Designing a minibinder against a molecular chaperone from Eubacteriales

The target was a molecular chaperone from Eubacteriales, or possibly one domain of it.

Target sequence: MCQGENIMEDNRREEKEALKVLTEYSPKLLKSMRNVMEELHGNRQPDTDEYLLSIIKGMNWEIQVLNGTMDYLNEIEQLIDKQAANALFVNFSKIYQKKDDEKLAEVFEKDMIPFFEKLEEVAKVKMN

Starting binder: MKKPDYENMSLEEKKKLFIEMVKTIIDSPYMQKFLLEMVDSLTPEQFLILFKLLVIKFEEAQQ

Every structure and binding effect here was predicted by computation, not measured in a laboratory.

Variant 1. Leu53Tyr with Lys57His yielded a binder predicted to grip far less firmly than the starting design, our baseline. The binder's Leu53 had nestled against target Glu15, Ala18, Gly68 and Thr69, while its Lys57 only grazed the target. The variant found no reliable placement. Tyrosine may have been too bulky for a spot suited to leucine.

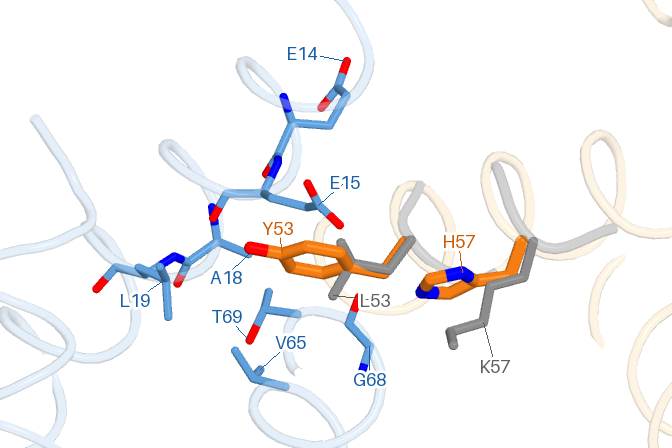
Leu53Tyr and Lys57His, overlaid on the earlier pose near target Ala18, Gly68 and Thr69, with old side chains gray, new ones orange and target residues blue. These views use one predicted model apiece and draw its polar contacts as dashes; a bond that most other predictions lack is treated as absent in the text.

Variant 2. When the binder took on Tyr6Leu and Phe34Thr, the predicted result was improved binding. Position 6 stayed out of the interface. Phe34 had rested against target Asn60, whereas the smaller, polar threonine just brushed target Gln64. These contacts did not explain the gain, but the ring appeared dispensable. Both changes entered the baseline.

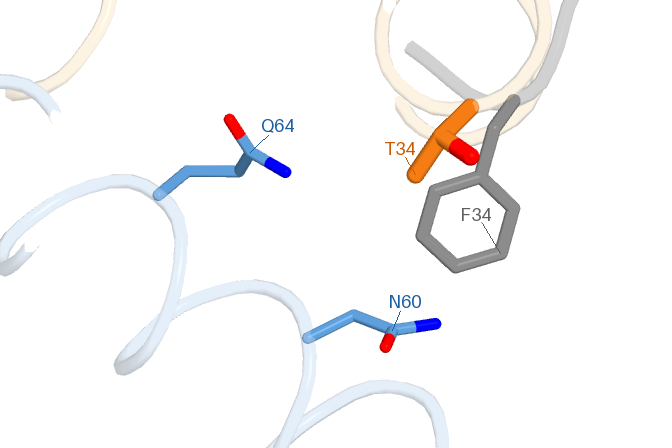
Phe34Thr beside target Asn60 and Gln64.

Variant 3. Leu35Ile and Glu45Lys against the baseline: the predicted advantage went to the variant, and both were kept. Ile35 met target Gln64 as leucine had. Lys45 still leaned on target Val21, but replaced a like-charge encounter with target Glu24 by a salt bridge, the likeliest source of the gain. The binder's Met38 also picked up contact with target Trp61.

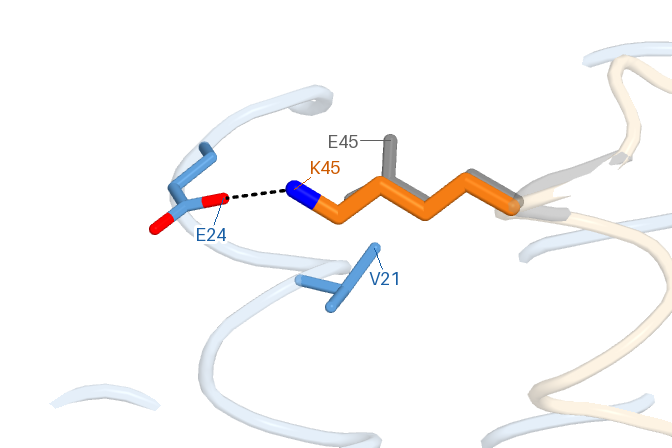
Glu45Lys beside target Val21 and Glu24.

Variant 4. With Leu50Lys and Glu60Trp, the computed strength of binding shrank sharply. The binder's Leu50 had covered target Trp61, Gln64 and Val65, while its Glu60 only skimmed target Asn11. No convincing complex emerged, plausibly because lysine brought a charge into a largely hydrophobic patch, although the new tryptophan could have contributed.

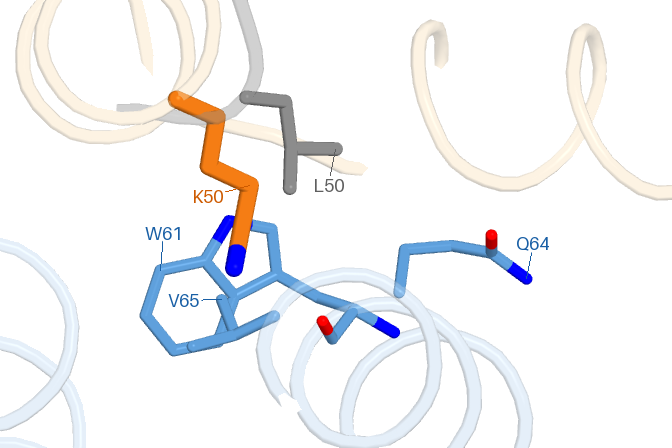
Leu50Lys, overlaid on the earlier pose near target Trp61, Gln64 and Val65.

Variant 5. Leu50Tyr with Leu53Ile was a predicted setback. Tyr50 retained target Gln64 but lost Trp61 and Val65. Ile53 held target Glu15, Ala18 and Gly68 but let go of Val65 and Thr69. A new backbone hydrogen bond between binder Thr34 and target Asn60 did not compensate. Shape seemed to matter, since even leucine's isomer covered less of this surface.

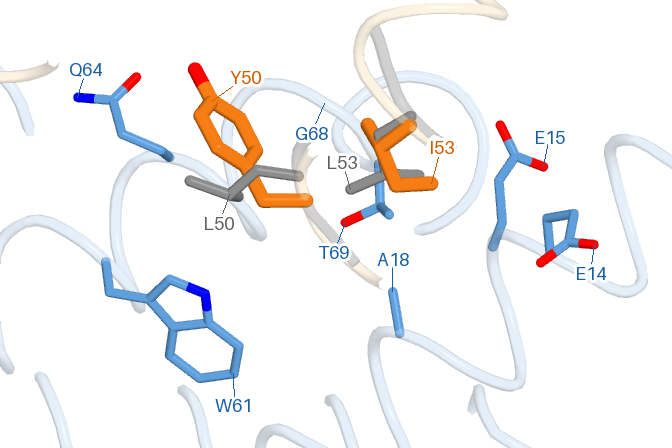
Leu50Tyr and Leu53Ile among target Glu15, Ala18, Trp61, Gln64 and Gly68.

Variant 6. For Lys45Glu with Leu53Tyr, the modelled interface bound far worse. The first change removed the partner of target Glu24, and the second put a large ring where leucine had met target Ala18 and Gly68. The binder's position became uncertain. Since the starting design had docked with Glu45, suspicion fell mainly on tyrosine.

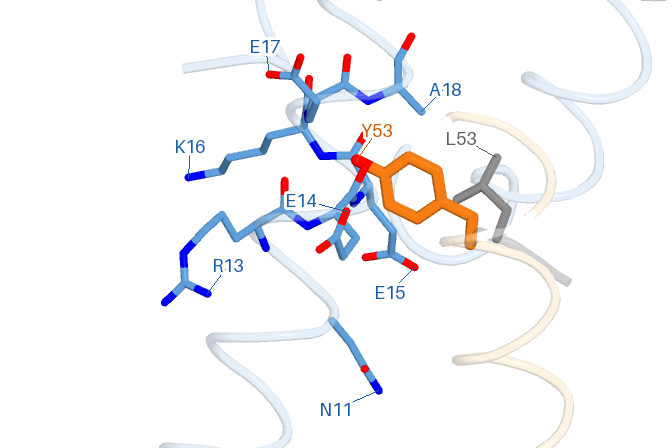
Leu53Tyr, overlaid on the earlier pose near target Glu14, Glu15 and Ala18.

Variant 7. Met38His, Lys45Val, Leu50Phe and Ile56Asn yielded a binder expected to hold on much less firmly. The old side chains had supplied the salt bridge to target Glu24 and contacts stretching from target Trp61 to Asn11. No dependable complex formed, and with so much disturbed, no single change could be blamed.

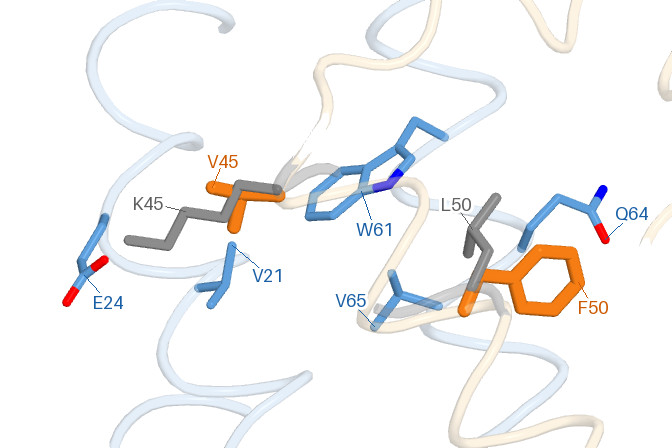
Leu50Phe and Lys45Val, overlaid on the earlier pose near target Val21, Glu24, Trp61 and Val65.

Variant 8. Giving the binder Ile56Met and Lys57Glu brought a large predicted loss of binding. Ile56 had lain against target Asn11, and Lys57 had only grazed target Asn67. Such modest contacts hardly explained why the variant failed to settle on the target. Perhaps glutamate was unwelcome near the target's acidic Glu14 and Glu15, or flexible methionine fitted poorly.

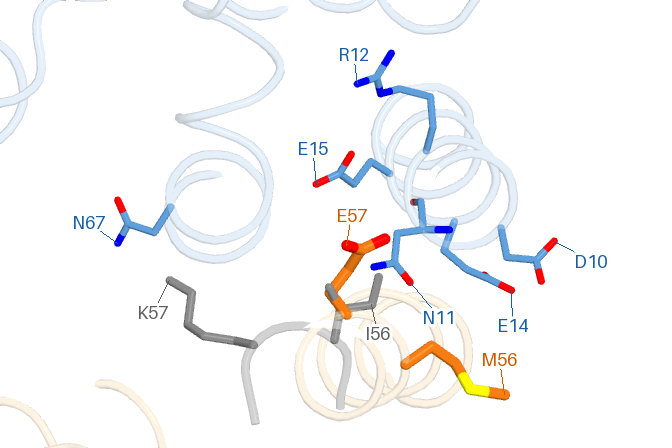
Ile56Met and Lys57Glu, overlaid on the earlier pose near target Asn11, Glu14, Glu15 and Asn67.

Variant 9. Lys45Pro, Gln46Leu, Leu53Ala and Lys57Arg against the baseline: the predictions favored the baseline by a wide margin. The binder's Gln46 had rested on target Trp61 and shared a backbone hydrogen bond with it. The variant had no trustworthy placement. Proline removed the salt-bridging lysine and may have strained the helix, while alanine probably left much of Leu53's space empty.

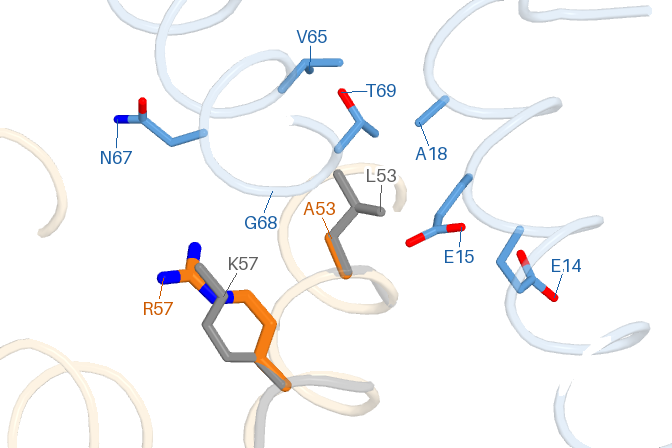
Leu53Ala and Lys57Arg, overlaid on the earlier pose near target Ala18, Asn67, Gly68 and Thr69.

Variant 10. With Met38Leu, Leu50Tyr, Lys52Asn and Ile56Tyr, predicted binding strength fell steeply. The binder's Met38 and Leu50 had both touched target Trp61 and Gln64, while its Lys52 and Ile56 met target Glu14 and Asn11, respectively. No clear binding arrangement survived. Tyr50 had already shed contacts in variant 5, making it one suspect among several.

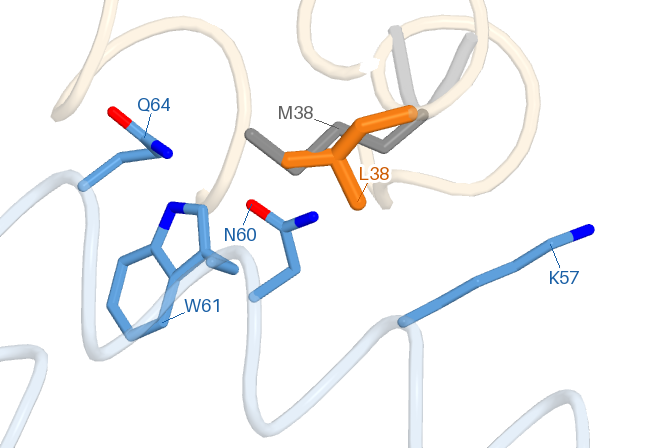
Met38Leu beside target Lys57, Asn60, Trp61 and Gln64.

Variant 11. Met38Val, Leu42Glu, Gln46Ser and Leu53Pro were together a major predicted setback. The first three replaced neighbors of target Trp61 with shorter or charged side chains, and the last put proline inside a binder helix. The model could not place the variant with confidence, which fitted both a loss of cover for the tryptophan and a distorted helix.

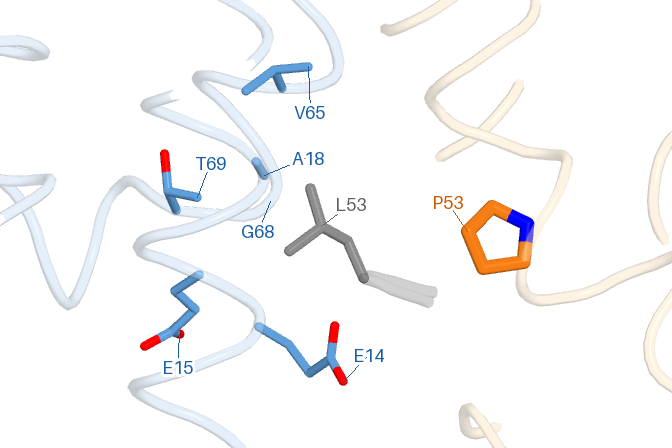
Leu53Pro, overlaid on the earlier pose near target Glu15, Ala18, Gly68 and Thr69.

Variant 12. For Met21Ile, Met38Leu, Leu54Phe and Glu60Lys, the computed interface bound better, and all four were carried forward. Ile21 made no lasting contact. Leu38 touched target Lys57 and Asn60, giving up methionine's Trp61 and Gln64, while Phe54 brushed that glutamine. Lys60 lightly met target Asn11 and Glu15, where a positive charge plausibly helped. Binder Thr34 also gained a backbone hydrogen bond to target Asn60. The credit could not be divided.

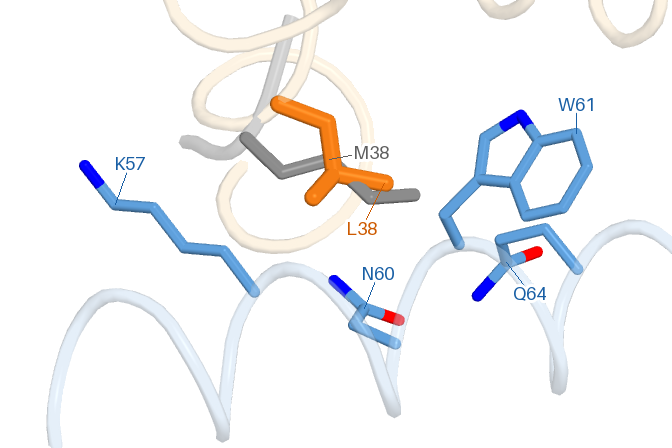
Met38Leu among target Lys57, Asn60, Trp61 and Gln64.

Variant 13. Lys45Glu with Leu50Arg yielded a binder with a far weaker predicted grip. Glu45 kept target Val21 but again faced the like charge of target Glu24. Arg50 reached target Gln64 but lost Trp61. Binder Ser41 gained contact with target Lys57, while Thr34 lost its hydrogen bond. Charge repulsion and poorer hydrophobic packing probably added up.

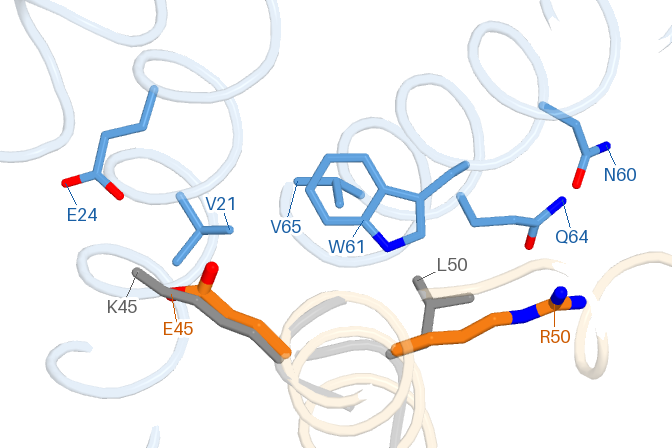
Leu50Arg and Lys45Glu near target Val21, Glu24, Trp61 and Gln64.

Variant 14. When the binder took on Ile21Met, Thr34Phe, Ile35Leu and Leu38Met, all returns to starting residues, the predicted result was a loss of binding. Positions 21 and 35 behaved as before. Phe34 leaned on target Asn60 without the backbone hydrogen bond, and Met38 added target Trp61 to its contacts. The missing bond may have mattered, and extra contact was no guarantee of improvement.

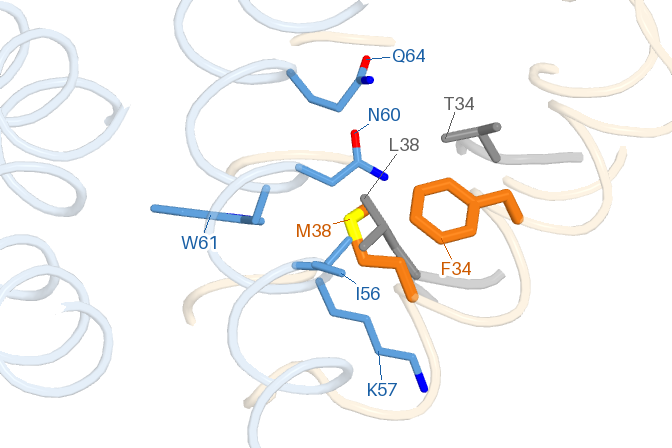
Leu38Met and Thr34Phe near target Lys57, Asn60 and Trp61.

Variant 15. Thr24Ala, Ile25Leu, Glu37Gly and Ile49Ala against the baseline: the variant had the predicted advantage and became the new baseline. Positions 24 and 25 stayed clear of the target, and Gly37 grazed target Lys57. Ala49 kept target Ala18 and Val21 but gave up Glu17 and Trp61. Meanwhile, binder Leu38 reached target Trp61 and binder Gln46 reached target Tyr25, although Thr34 lost its hydrogen bond. The smaller alanine may have let the helices settle together, but it was never tested alone.

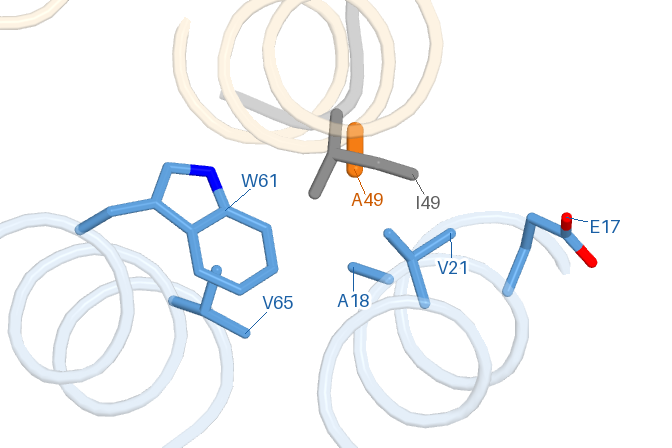
Ile49Ala among target Glu17, Ala18, Val21 and Trp61.

Variant 16. With Glu7Asn and Pro29Glu, the modelled strength of binding persisted about as it was. Neither binder position touched the target consistently, before or after, which probably explained the indifference. The baseline stood.

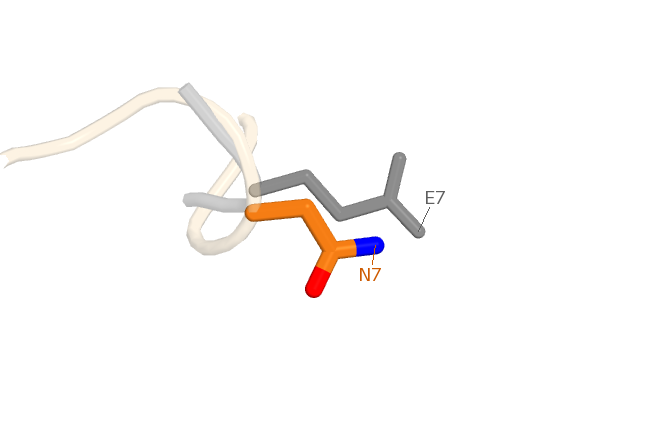
Glu7Asn, with no target residue near enough to draw.

Variant 17. Leu42Asp, Leu50Glu, Ile56Leu and Lys60Arg were a severe predicted setback. Both binder leucines had lain against target Trp61, Ile56 against target Asn11 and Glu14, and Lys60 lightly against Asn11. No credible complex remained. Placing acids beside the tryptophan seemed a likelier cause than the two conservative changes.

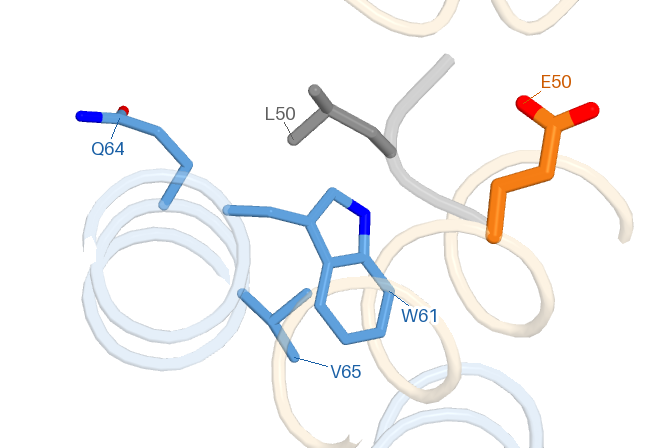
Leu50Glu, overlaid on the earlier pose near target Trp61, Gln64 and Val65.

Variant 18. For Met31Lys with Val39Ile, the predicted interface bound essentially no differently. Lys31 gave up methionine's faint touch on target Gln64, and position 39 stayed out of contact. Little seemed at stake at either site, and neither change was kept.

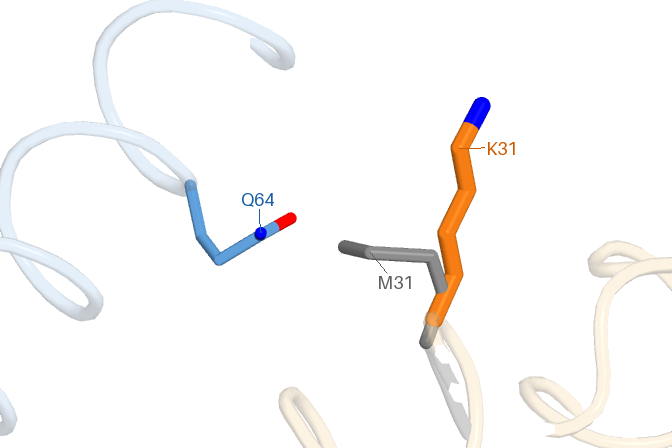
Met31Lys near target Gln64.

The best design was therefore variant 15, which accumulated the changes of variants 2, 3, 12 and 15. It had a confidently modelled interface and was predicted to bind far better than the starting design.

Final binder: MKKPDLENMSLEEKKKLFIEIVKALIDSPYMQKTILGLVDSLTPKQFLALFKLFVIKFEKAQQ

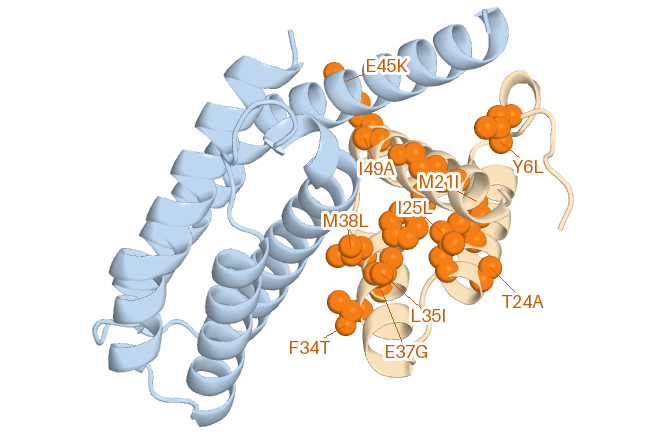
The final complex, with the target pale blue, the binder pale orange and side chains that differ from the start as orange spheres.

So what did this target want? The predictions favored hydrophobic cover for its Trp61, supplied by binder Leu38, Leu42 and Leu50, with Gln46 adding contact and a backbone hydrogen bond. They favored leucine at binder position 53, against target Ala18, Val65, Gly68 and Thr69, and a small Ala49 opposite target Ala18 and Val21. Around that core, aliphatic Ile35 met target Gln64, and Ile56 met target Asn11 and Glu14. The target's acidic residues suited lysines, with binder Lys45 pairing with Glu24 and Lys52 with Glu14.

The predictions argued against charged or aromatic residues at binder position 50, acids at 42 and 45, prolines within the contacting helix, and replacing Leu53 or Ile56. Because changes always came in groups, these were patterns across variants, with the most consistent support for keeping the leucines at 50 and 53.